Scientist: The target is a CYTH domain-containing protein from Actinomycetes, possibly just one domain of it: MTREIEVKYRVRDLAALEAALLHRGVRLSPPAHQDDQAYAEQGWTYGQSKLGVTFARLRTQQGRHLFTVKRPLDNAMACFEHETEVTDRAEMHSAIVAMGFYPTVRIVKTRRTSTLKNMTICVDEVEHAGSFVEIERTVHGDENGLAVQEELHAFACSLGLDLERTTETYDSLVRAT

The starting design is a 76-residue minibinder: GEVVLSPSDQKRAKVLMKKLKKDSKDPKIIKALRGGLGPDEEKLFKKIMKKAKKGEPFTALEQLLIMQQYSKLMDF

Predicted complex (target, then binder):
């Protein structure tokens, strides 16, 4: 079984982060702008379990519009998921609402990515929420996920920056603003 | 390494560990919270559940694991 272990931090000084990453040989990709509208089935609200509830997302990235539906099944890691490109964001939004969804949070961010060894590093500038860095690694079989998380955290600390760790999703972070 | 929770995570942990005590009585929610855990995380989760039943305090690492699992269950 494979799974991803991730650590996320709020970044106070983005330029210092970029410099520290570059010093480690991390060259970030060109920025990718993402404009995501999230949706939930009518009857669900934040604080309730997502199990068996259908969620949708409409993402615009570089002129392309992606429609995604997800339904968490038995647990948060098992999910019915389908995604396709659509040509008209406004019409798709209207269709999603007509199908019995309501818009929840809109998340607008710019993401730059890189890899270092087996780590994926994402630097995000999230509208209204600030700047973040995510560091993640895929673990296989019986690897100790707690030890891997500790290793990723140690790498983040080695950057010598004032990073504030968070377990919150971008949904929650944007909603708090 | 030693786990230190941010101020916002400390506040969130307080809410979620209280919720965990309530949710511990619902097998469906507990099954969902155990999703995707490896053997070492599962061992820690079992320890957390025992502590929740006894009303014992939680370490930062224990709180971190629970917050991560609730994020997967409740956040989109």
């Amino acid at each position: 079984m494979t799974r991803e272990i991730e650590v996320k931090y709020r970044v106070r000084d983005l330029a210092a982060l970029e410099a520290a990453l570059l010093h480690r040989g991390v060259r970030l990709s060109p920025p990718a702008h993402q404009d995501d509208q999230a949706y939930a089935e009518q009857g669900w609200t934040y604080g309730q379990s997502k199990l068996g509830v259908t969620f949708a997302r409409l993402r615009t990235q570089q002129g392309r519009h992606l429609f995604t539906v997800k339904r968490p099944l038995d647990n948060a890691m098992a999910c019915f998921e389908h995604e396709t490109e659509v040509t008209d964001r406004a019409e798709m939004h209207s269709a999603i609402v007509a199908m019995g969804f309501y818009p929840t949070v809109r998340i607008v961010k710019t993401r730059r990515t890189s890899t270092l060894k087996n780590m994926t590093i994402c630097v995000d500038e999230v509208e209204h929420a600030g700047s973040f860095v995510e560091i993640e690694r895929t673990v296989h079989g019986d690897e100790n996920g707690l030890a891997v998380q500790e290793e990723l955290h140690a790498f983040a600390c080695s950057l010598g920056l004032d990073l504030e760790r968070t377990t919150e999703t971008y949904d929650s972070l944007v909603r708090a603003t | 390494g030693e786990v230190v929770l941010s101020p916002s995570d400390q506040k969130r942990a307080k809410v979620l560990m209280k919720k965990l005590k309530k949710d511990s009585k619902d097998p469906k929610i507990i099954k969902a919270l155990r999703g995707g855990l490896g053997p070492d995380e599962e061992k820690l989760f079992k320890k957390i559940m025992k502590k929740a039943k006894k009303g014992e305090p939680f370490t930062a690492l224990e709180q971190l694991l629970i917050m991560q699992q609730y994020s997967k269950l409740m956040d989109f």

Where does it sit?

Colleague: Binder helices 1 and 4 meet the target's R165 to E168, where a strand runs into a loop. Helix 3 lies against target R3 and the start of a helix at G145 and L146, while helices 2 and 4 reach the target loop holding K50 and L51. All the structures and outcomes here are computed predictions, judged at the interface, rather than measurements.

Scientist: What does G1S do at the binder's N-terminus?

Colleague: Predicted affinity rises, and this variant becomes the template, the design that further edits build on. Serine keeps glycine's backbone hydrogen bond to target E150. Elsewhere, binder K31 and F76 gain contact with target D74 and K70, respectively, while binder D40 loses its hydrogen bond to target N144. The unchanged local contact doesn't explain the gain.

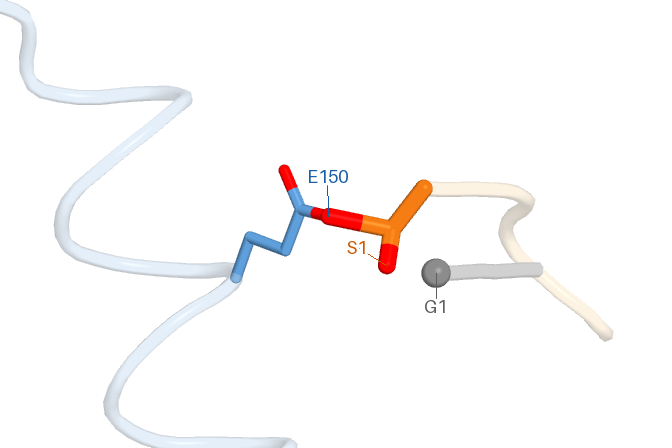
Binder edit G1S beside target E150, with the old residue in gray, the new in orange and the target in blue. These views use one predicted model apiece and draw its polar contacts as dashes; the text counts only contacts that most of the models share.

Scientist: And R12A, in helix 1?

Colleague: It ranks far worse. Arginine hydrogen-bonds to target T167 and rests against E168, whereas the alanine variant cannot be placed on the target with confidence. Its long, positive side chain probably anchors the helix beside that acidic residue, which a methyl group cannot do.

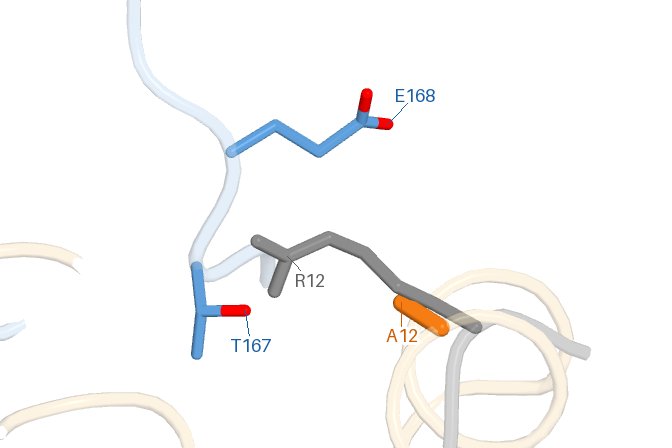
Binder edit R12A with target T167 and E168.

Scientist: What about L37F, in the loop before helix 3?

Colleague: Predicted affinity falls. Either side chain only grazes target R3. Other contacts shift: binder L65 gains target L146, for example, while binder D40, D75 and F76 lose their packing on target N144, T169 and F55, respectively. The ring may unsettle the fit without adding anything locally.

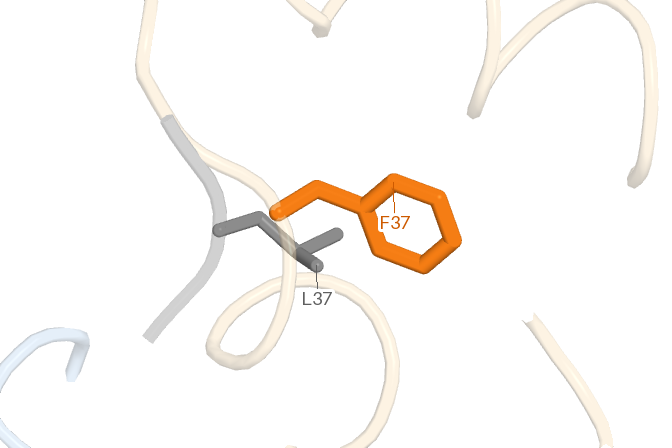
Binder edit L37F, with no target residue near enough to draw.

Scientist: Suppose L37F comes with M49Q in helix 3 and L61Y in helix 4?

Colleague: That variant ranks worse than the template. Y61 packs against target L146, which leucine only brushes, but F37 and Q49 make no lasting target contact. Binder S6 and Q68 also lose hydrogen bonds to target R165 and Q149, despite gains elsewhere. L37F is unfavorable alone and may contribute, but the other edits can't be judged separately.

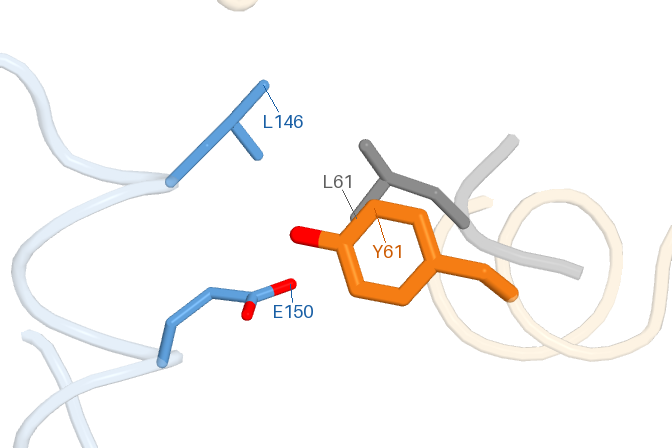
Binder edit L61Y with target L146 and E150.

Scientist: How does G38D fare, just before helix 3?

Colleague: Predicted affinity is about level, so the template stays. Glycine hardly reaches target R3, while aspartate forms a salt bridge with it, packs against target E143 and N144, and hydrogen-bonds to the backbone of G145. However, binder L44 loses target L146, and binder F76 loses target A56 and K70. Those losses may cancel the benefit of pairing charges.

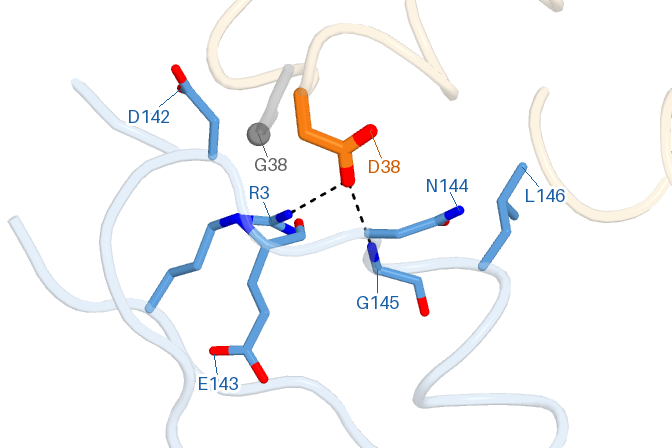
Binder edit G38D with target R3 and D142 through L146.

Scientist: What happens with F76V, at the C-terminus?

Colleague: It ranks about the same and isn't kept. Phenylalanine lies against target F55, A56, R57 and K70, while the smaller valine finds no steady partner. Losing that packing at so little cost suggests this terminal ring contributes less than its contacts imply.

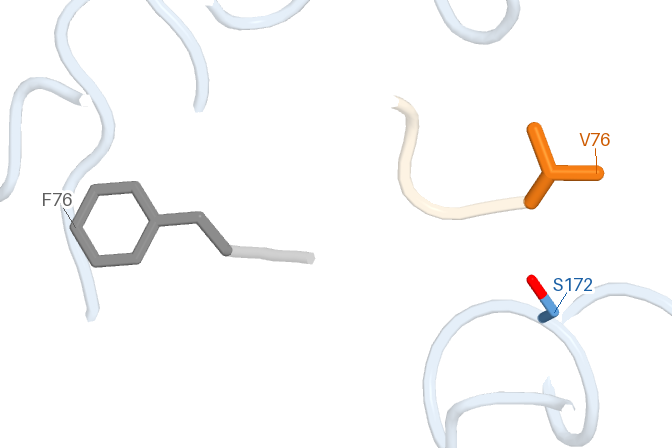
Binder edit F76V near target S172, with the old binder laid onto the new pose.

Scientist: What of L44F in helix 3, together with L61Y and M67L in helix 4?

Colleague: Predicted affinity rises, and all three join the template. F44 keeps leucine's contact with target L146, offering a broader hydrophobic face. Position 61 goes from skimming L146 to hydrogen-bonding with target E150, and L67 packs against target T167 as methionine does. Binder L65 also gains contact with target L146. Better burial of that leucine is a plausible reason, but no single edit can take the credit.

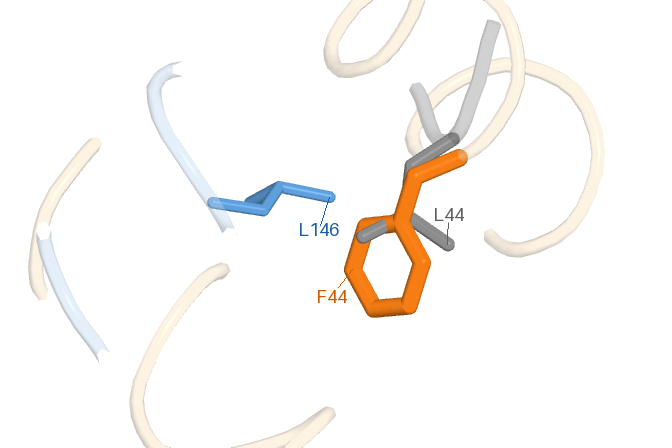
Binder edit L44F with target L146.

Scientist: How about E41V in helix 3, S71T in helix 4 and D75E in the tail?

Colleague: This variant ranks far worse, and its placement is uncertain. In the template, E41 forms a salt bridge with target R3 and packs against G145 and L146. Binder S71 makes only glancing contacts, and binder D75 touches target Y46 near the like-charged D171. Valine cannot keep the salt bridge, which makes it a suspect, though the edits aren't separated.

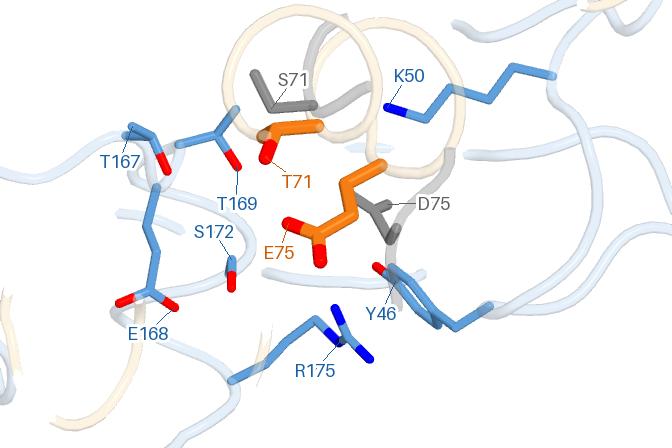
Binder edits D75E and S71T, laid onto the template's pose, with target residues including Y46, K50, T167 and T169.

Scientist: And D9A in helix 1, with E41K and D75L?

Colleague: Predicted affinity falls steeply, and no reliable bound arrangement emerges. Binder D9 hydrogen-bonds to both the backbone and side chain of target T167, which alanine's side chain cannot do. E41K puts a positive charge where the template pairs with target R3. Either could be costly, and any relief from removing D75's charge near target D171 is hidden.

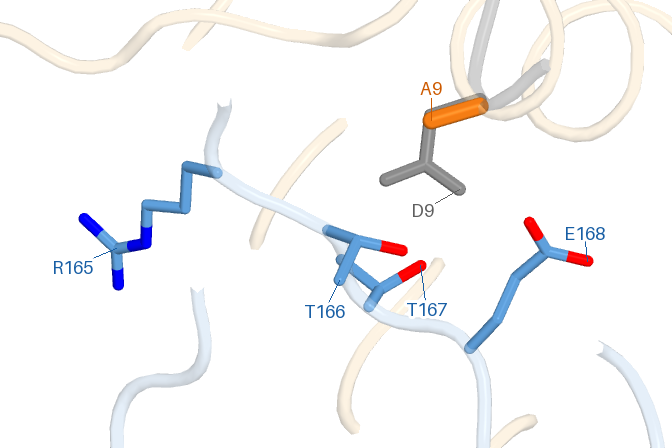
Binder edit D9A, laid onto the template's pose, with target R165 through E168.

Scientist: What do L64N and M74S in helix 4 do alongside D75W?

Colleague: Together they rank far worse, again without a trustworthy pose. In the template, L64 packs against target R165 and T167, M74 against target S49, and D75 against target Y46. Polar replacements may give up useful packing, and tryptophan may crowd the tail. Since D75 never changes alone, its own role remains unclear.

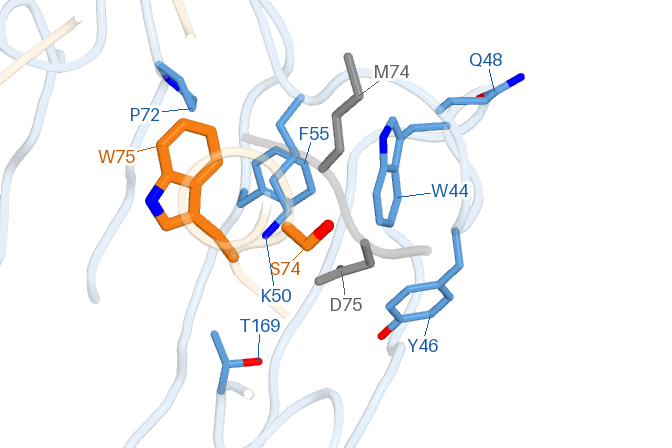
Binder edits D75W and M74S, laid onto the template's pose, with target residues including W44, Y46, Q48 and K50.

Scientist: What about L73Y, also in helix 4?

Colleague: The ranking hardly moves, and leucine stays. Both residues make the same backbone-to-backbone hydrogen bond with target K50. That bond needs no particular side chain, which probably explains the tolerance.

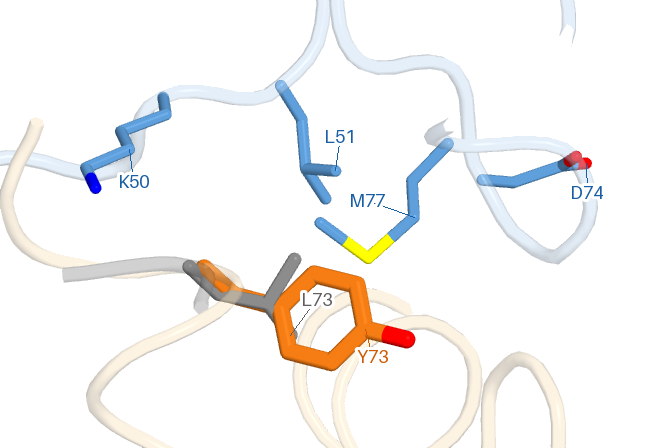
Binder edit L73Y with target K50, L51, D74 and M77.

Scientist: And L67Q, along the same helix?

Colleague: Predicted affinity falls sharply. Glutamine keeps leucine's packing against target T167 and even adds a hydrogen bond to it. But binder D9 loses its hydrogen bonds and packing with that same threonine. The new polar group may compete with D9, whereas leucine and methionine both sit there with D9's bonds intact.

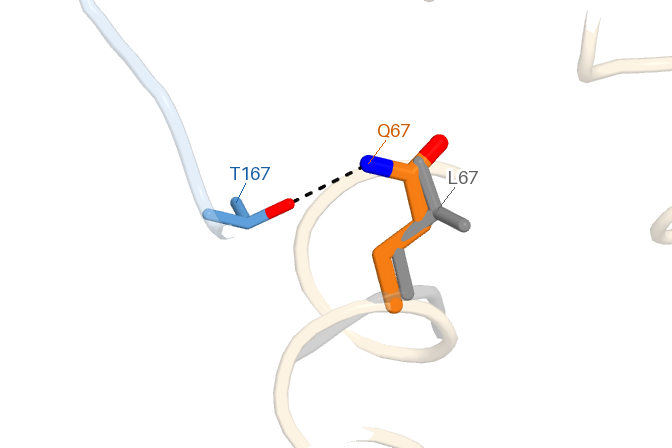
Binder edit L67Q with target T167.

Scientist: How does Y61E compare?

Colleague: It ranks about even, so the template keeps tyrosine. The hydrogen bond to target E150 goes, and glutamate makes no consistent contact, as might be expected near another acid. Some helix 4 contacts disappear, while binder M74 and F76 gain target G47 and R175. Tyrosine's bond therefore seems dispensable, or its loss is offset.

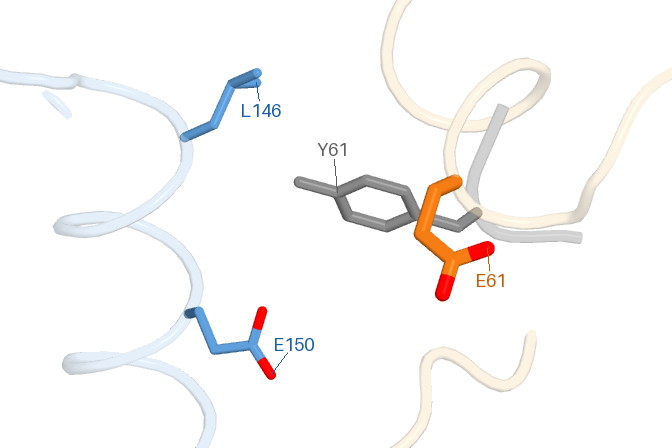
Binder edit Y61E with target L146 and E150.

Scientist: What about L20F and S24V in helix 1, with D26N in the following loop?

Colleague: The variant ranks better and becomes the template. None of these positions holds a contact with the target, before or after. Elsewhere, binder E41 gains a hydrogen bond to the backbone of target G145, and binder L64 and Q68 lose contact with target R165. The edits might adjust the binder's own packing, but the contacts don't establish a cause.

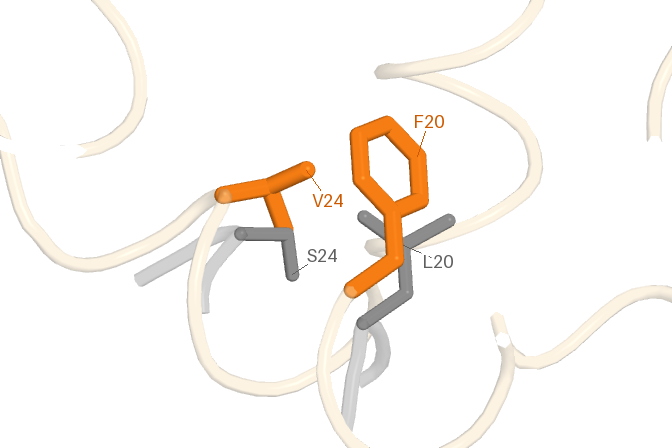
Binder edits L20F and S24V, with no target residue near enough to draw.

Scientist: And E2D near the N-terminus, with D9V and R12N in helix 1?

Colleague: There is a large fall in predicted affinity, and the binder's position becomes uncertain. The template's E2 bonds to target H153 through its own backbone, which aspartate could in principle preserve. Valine, though, removes D9's carboxylate from target T167, and asparagine lacks R12's reach and charge. Damage at that site would fit the R12A result, although these edits aren't isolated.

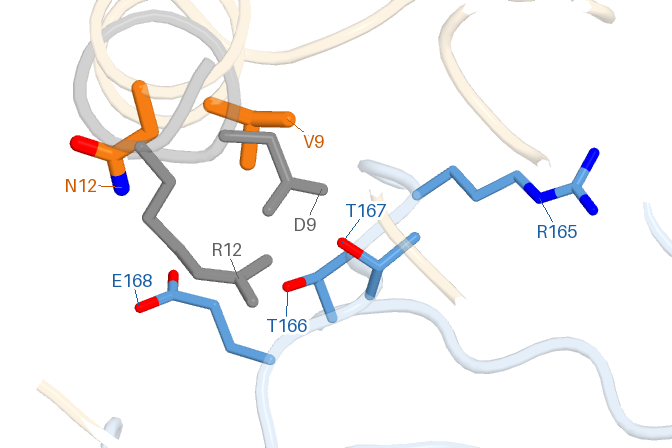
Binder edits D9V and R12N, laid onto the template's pose, with target R165 through E168.

Scientist: Which design is best overall?

Colleague: The one carrying G1S, L20F, S24V, D26N, L44F, L61Y and M67L. It ranks far better than the start, and its interface is predicted with confidence. Its sequence is: SEVVLSPSDQKRAKVLMKKFKKDVKNPKIIKALRGGLGPDEEKFFKKIMKKAKKGEPFTAYEQLLILQQYSKLMDF

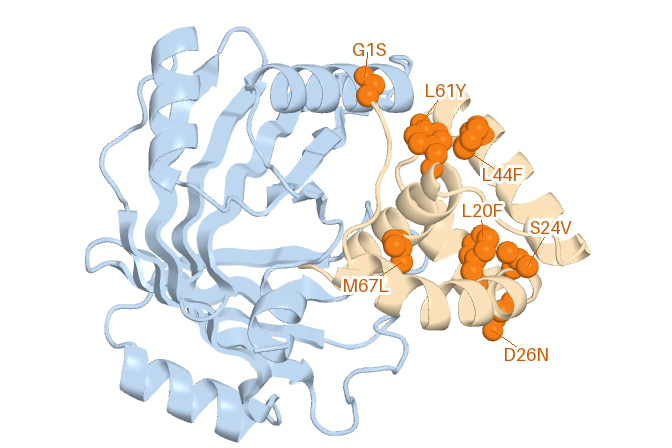
The final complex, with the target in pale blue, the binder in pale orange and side chains that differ from the start as orange spheres.

Scientist: So what does this target want from a binder?

Colleague: The predictions favor a mix of polar and nonpolar contacts around target T167. Binder D9 and R12 supply hydrogen bonds, while L64 and L67 supply packing. Single edits support a long, positive side chain at 12 and a nonpolar one at 67. The case for aspartate at 9 and leucine at 64 is less direct.

At the other main patch, they favor an acidic residue at binder position 41 facing target R3, with hydrophobic F44 and L65 covering target L146, though that evidence comes from combined edits. Binder positions 38, 61, 73 and 76 tolerate the single replacements tried, and positions away from the interface can matter too.

They disfavor trimming binder R12 to alanine, putting glutamine at 67 or phenylalanine at 37, and combinations that strip the acids from 9 or 41. Above all, they argue against adding a hydrogen bond at the expense of those already holding target T167.